# Nanobody substitutions against SPH13

The target is S-protein homolog 13 (SPH13) from Arabidopsis thaliana.

Target sequence: GRLELKNEISGVASVRKAKLAVRCWSNEDDLGWNMLKPKQSRIWKFTTMNMWPFQKTEFRCQFRSGFGTTNEDVVTVFSVKDGFRKQCGVGGDECFWVAKRDGFYLRRIVKDGGGDSRKKYVDVLKSKWVWKW

Starting nanobody, numbered sequentially along the chain: QVQLQESGGGLVQAGGSLRLSCAASGFTFDDYAMGWYRQAPGKEREFVASIRWEGSTQYADSVKGRFTISRDNAKNTVYLQMNSLKPEDTAVYYCARLELDSTDFTYDYWGQGTQVTVSS

Predicted starting complex, target first:
């Protein structure tokens, strides 16, 4: 599987205002808090079925931005459950999330014509930023 | 060095109004969110209002509709207009700057505070 989280916060005069603090963890790894600059991504690649008979791969994240946090304190960004995987689009093995100025989005890649460099996608709002400071 | 100086506090009767000011220096004011907090004797410091660099605002439920936070980026100043004051608004009011350069997203500088006293 593959999980990508990209910071696309823009439309601000200062890089400081467009930074995204993110903490993500799985059942086995906690990567701590990290800062994503504008246009920067974090990518996780992992096996969803090979380790241990308890195949419950799940990634959860917390977010802090210059515009607030997600409505839920902890957001599930990947899960092996069929209902979740289908939300990520074709195949369900890759999930792509995008932070924008107005909120946090799931980017679903819709089916397109092969090796076309212009991928077609739909951004689905998951949470607007909520100011909590 | 960063400095925040509050002014405009004083004694006022219930139902009255006050306007607090916070003069800021030592940093690029336009880049920061600013907040007002208050602390009554024997109580914890509590959130009152915040304002972002573009002017969007947040308020505590206890002051919503009565208090208005604003900023003047040309004067490096944050204001708190307090209307319909109640005795329970009696507190020391602090201006604060929100830090965005670390993952903590905390208020890193505070003024010394200005006393507001509302008599019944």

Every structure and change in binding described here is computed rather than measured.

## p.Arg52Ala

What happens when the binder's CDR2 residue Arg52 becomes alanine?

Prediction: Computed binding probably goes down. Neither version can be placed reliably on the target, so contacts offer no explanation. The starting nanobody remains the working design.

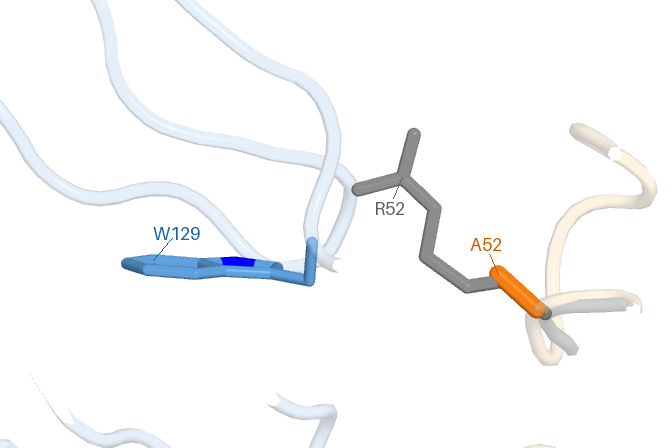
p.Arg52Ala near target Trp129, with the old side chain gray, the new one orange and target residues blue. Here and below, any dashes link polar atoms that lie close in one sampled model; the description keeps to bonds found in a majority of the models.

## p.Arg52Ser

How does serine fare at the same position?

Prediction: Computed binding goes up sharply. The binder now adopts a credible pose, with Ser52 against target Trp131. A small polar group may suit this spot better than a long, charged one, though alanine suggests that smallness is not enough. Ser52 enters the working design.

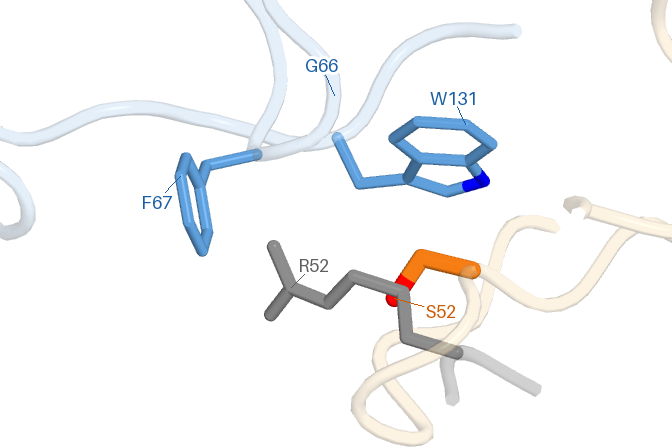
p.Arg52Ser with target Gly66, Phe67 and Trp131.

## p.Phe105Leu

What follows from replacing Phe105 in CDR3 with leucine?

Prediction: Computed binding holds about level. Phenylalanine lies against target Arg64, Ser65 and Trp133, whereas leucine touches Trp131 and Trp133. Binder Asp31 gains a salt bridge to target Arg16, and binder Gln58 engages Trp133 as binder Ser50 and Leu98 release it. These shifts may cancel out, and Phe105 stays.

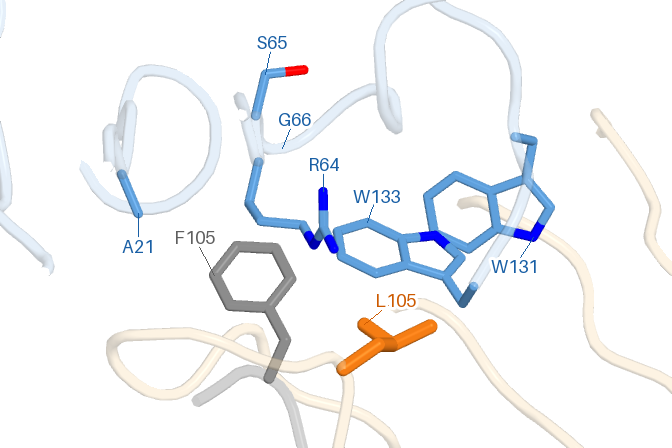
p.Phe105Leu with target Arg64, Ser65, Trp131 and Trp133.

## p.Asp30Glu and p.Asp31Met

What if CDR1 takes glutamate at 30 and methionine at 31?

Prediction: Computed binding goes far down. Previously, the Asp30 backbone hydrogen-bonds to target Lys17, while Asp31 forms a salt bridge with it. The variant has no dependable pose. Losing that charge pair is a plausible cause, but this step isolates neither substitution. Both aspartates are kept.

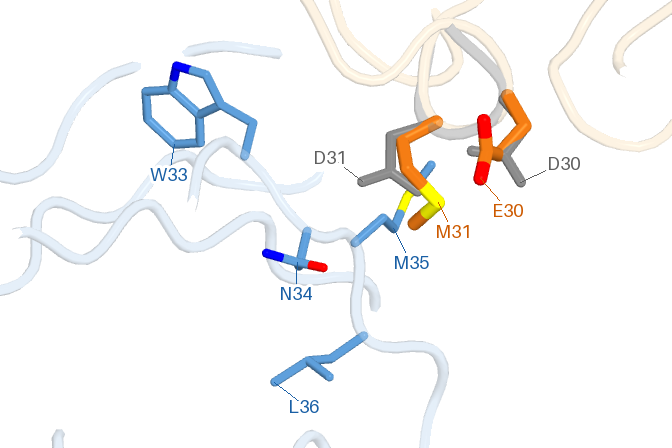
p.Asp30Glu and p.Asp31Met with target Trp33, Asn34, Met35 and Leu36.

## p.Glu54Tyr and p.Gln58Asp

How does CDR2 respond to tyrosine at 54 together with aspartate at 58?

Prediction: The pair sends computed binding steeply down. In the working design, Glu54 touches target Phe67 and pairs with target Arg101, while Gln58 rests on target Lys132. The variant's placement is uncertain. Removing the Glu54 salt bridge may matter, although either substitution could be responsible, and neither is retained.

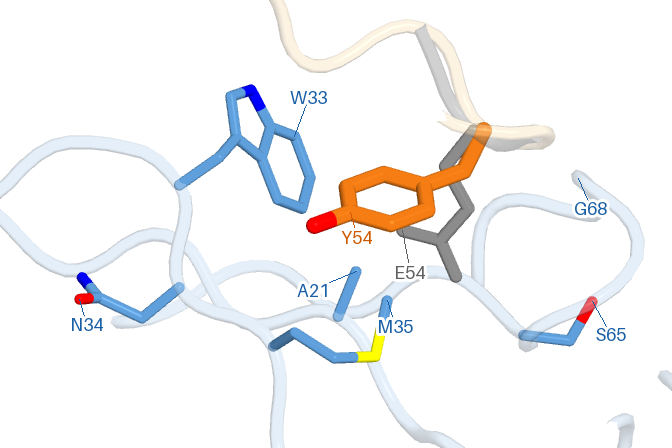
p.Glu54Tyr with target Ala21, Trp33, Asn34, Met35 and Ser65.

## p.Gln58Tyr and p.Phe105Trp

What comes of combining tyrosine at 58 in CDR2 with tryptophan at 105 in CDR3?

Prediction: Computed binding goes up. Where Gln58 meets only target Lys132, Tyr58 also reaches Trp131 and Trp133. Position 105 keeps target Trp133 and shifts its packing from Arg64 and Ser65 to Gly66 and Trp131. Broad rings plausibly cover the target's tryptophans better, though this step cannot divide the credit. Both join the working design.

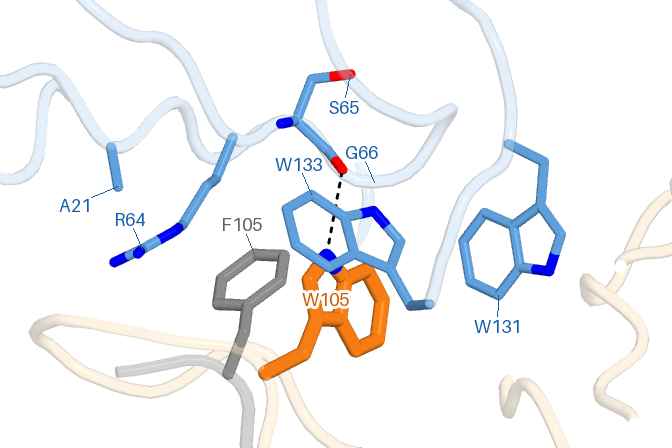
p.Phe105Trp with target Arg64, Ser65, Gly66, Trp131 and Trp133.

## p.Leu100Tyr

What does tyrosine do in place of CDR3's Leu100?

Prediction: It takes computed binding down by a wide margin. Leu100 sits against target Arg64 and Ser65, its backbone hydrogen-bonded to target Lys19. With tyrosine, no trustworthy pose emerges. The site may not accommodate a hydroxyl-tipped ring, and leucine remains.

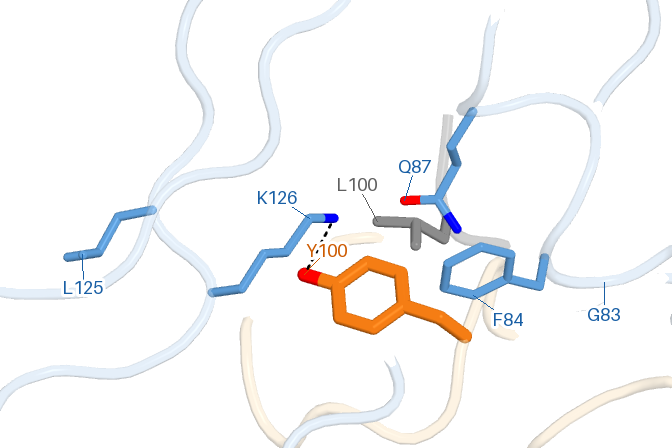
p.Leu100Tyr with target Phe84, Gln87, Leu125 and Lys126.

## p.Trp105Val

What is the effect of exchanging CDR3's Trp105 for valine?

Prediction: Computed binding goes down. Valine touches target Arg64 and Trp133 but gives up Gly66 and Trp131. Binder Phe47 and Tyr58 also lose target Trp133. New contacts, including those between CDR1 and target Arg16, apparently cannot make up for the smaller hydrophobic surface. Trp105 is retained.

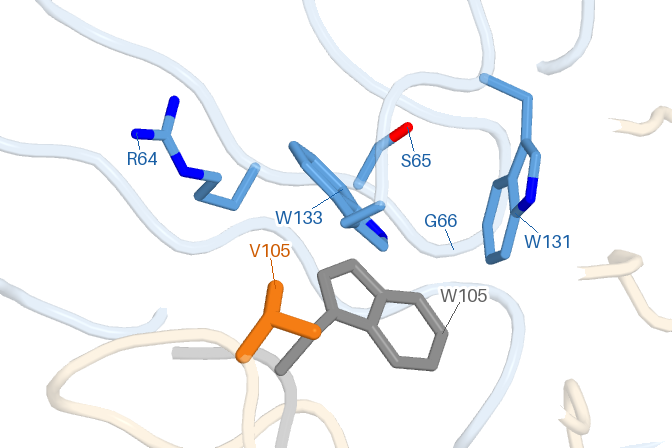
p.Trp105Val with target Arg64, Gly66, Trp131 and Trp133.

## p.Ser52Ile

How does isoleucine compare with Ser52 in CDR2?

Prediction: Computed binding is essentially unchanged. Isoleucine keeps target Trp131 and adds Phe67, while CDR1 gains hydrogen bonds to target Ser14 and Arg16. Losses elsewhere, including binder Glu54's salt bridge to target Arg101, may offset this. The working design keeps serine.

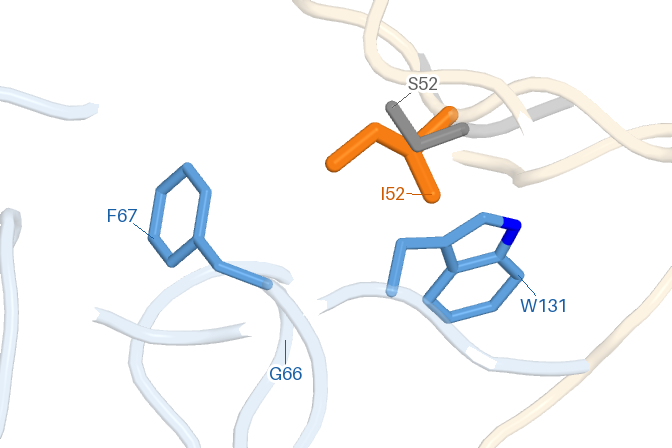
p.Ser52Ile with target Gly66, Phe67 and Trp131.

## p.Leu100Phe

What happens with phenylalanine instead of Leu100 in CDR3?

Prediction: This step moves computed binding up. Phe100 preserves the backbone hydrogen bond to target Lys19 and the contacts with Arg64 and Ser65, and adds packing against Lys19 and Ala21. Binder Leu98 gains target Trp131, and binder Thr103 gains target Met35. The ring seems to fill the site better, which points to the hydroxyl as tyrosine's problem. Phe100 is carried forward.

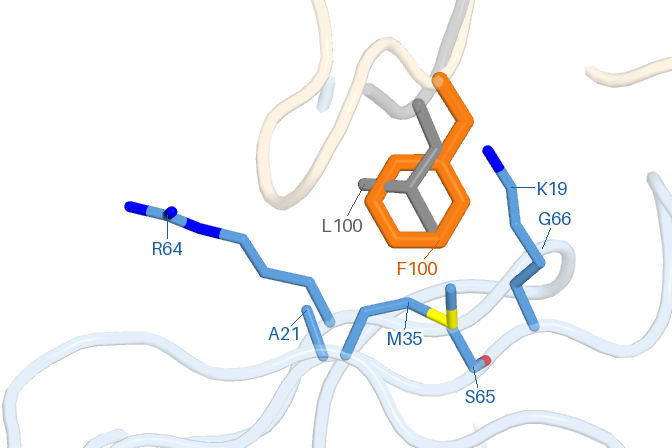
p.Leu100Phe with target Lys19, Ala21, Met35, Arg64 and Ser65.

## p.Asp31Ile and p.Trp53His

What results from isoleucine at 31 in CDR1 plus histidine at 53 in CDR2?

Prediction: Computed binding goes down heavily. Asp31 has a salt bridge to target Lys17 and a backbone hydrogen bond to Arg16, while Trp53 spans target Lys17, Gly66 and Phe67. The variant cannot be positioned with confidence. The lost charge, the smaller ring or both could account for this, and the pair is dropped.

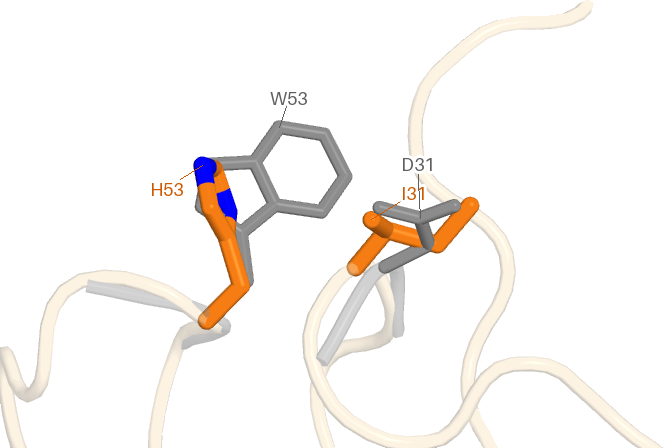
Close-up of the binder's p.Asp31Ile and p.Trp53His.

## p.Ser50Asp

What if Ser50 in CDR2 becomes aspartate?

Prediction: Computed binding goes a long way down. Serine hydrogen-bonds to target Trp131 and the backbone of Trp133, whereas aspartate leaves the pose unresolved. A carboxylate may be costly to bury here, and it cannot donate a hydrogen bond as a hydroxyl can. Ser50 stays.

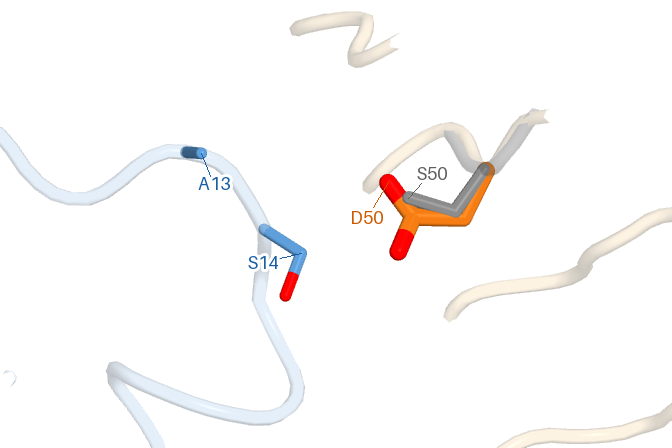
p.Ser50Asp with target Ala13 and Ser14.

## p.Trp53Val

How does valine fare in place of CDR2's Trp53?

Prediction: The substitution drives computed binding far down. Valine still touches target Phe67 but misses Lys17 and Gly66. Binder Asp31 loses its salt bridge to Lys17, although binder Glu99 gains one, and binder Phe100 loses its hydrogen bond to target Lys19. The large ring may therefore brace neighbouring contacts too. Trp53 is kept.

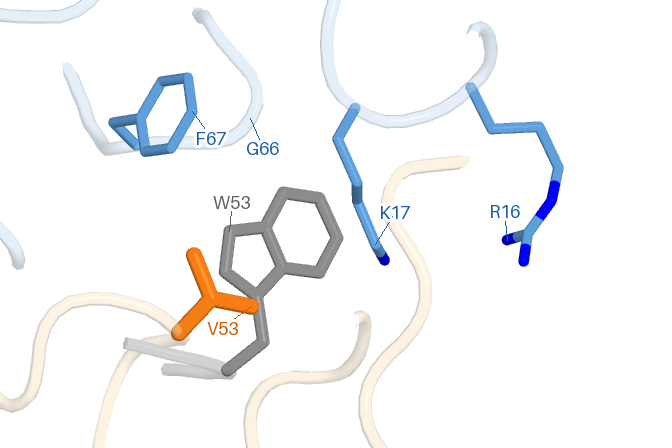
p.Trp53Val with target Arg16, Lys17, Gly66 and Phe67.

## p.Ser52Val

What does valine do at CDR2 position 52?

Prediction: Computed binding goes down sharply. Serine rests on target Trp131, but the valine variant has no reliable placement. Since the larger isoleucine is tolerated, neither bulk nor branching alone is the cause, and the contacts leave this unexplained. Ser52 remains.

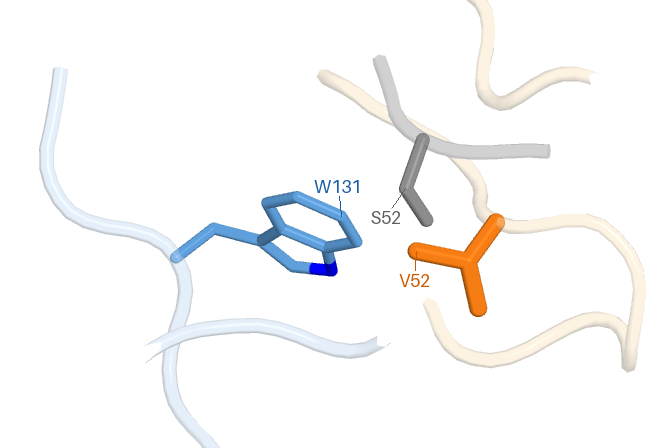
p.Ser52Val with target Trp131.

## The resulting design and what SPH13 favors

The best design overall carries p.Arg52Ser, p.Gln58Tyr, p.Leu100Phe and p.Phe105Trp. Its computed binding is far above the start's, and its interface is modelled with moderate confidence.

Final sequence: QVQLQESGGGLVQAGGSLRLSCAASGFTFDDYAMGWYRQAPGKEREFVASISWEGSTYYADSVKGRFTISRDNAKNTVYLQMNSLKPEDTAVYYCARLEFDSTDWTYDYWGQGTQVTVSS

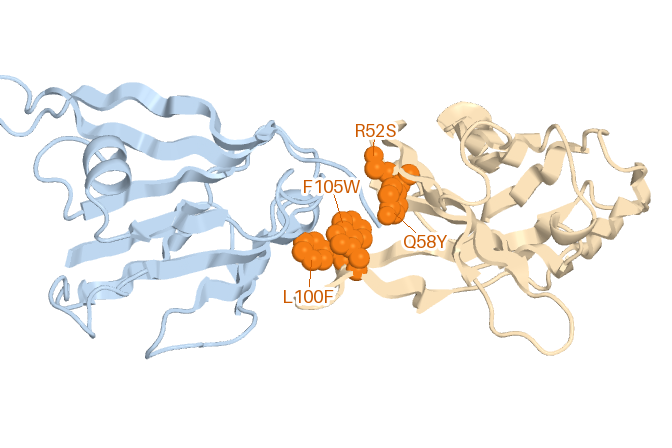
The final complex, with the target pale blue, the binder pale orange and side chains that differ from the start as orange spheres.

The predictions favor broad hydrophobic cover over target Trp131 and Trp133, supplied by binder Tyr58 and Trp105 alongside Leu98 and framework Phe47. Within that patch, they favor a small hydrogen-bonding serine at binder position 50 and serine or isoleucine at 52.

Elsewhere, they favor a large aromatic at binder position 53, across target Lys17, Gly66 and Phe67, and a nonpolar ring at 100, against target Lys19, Ala21, Arg64 and Ser65. Acidic side chains complement the target's positive charges: binder Asp31 pairs with Lys17, and the untested Glu99 and Asp104 pair with Arg16 and Arg64, respectively.

The predictions disfavor aspartate at binder position 50, arginine, valine and probably alanine at 52, valine at 53 or 105, and tyrosine at 100. Replacing Asp31 or Glu54 also looks risky, though that evidence comes only from paired substitutions.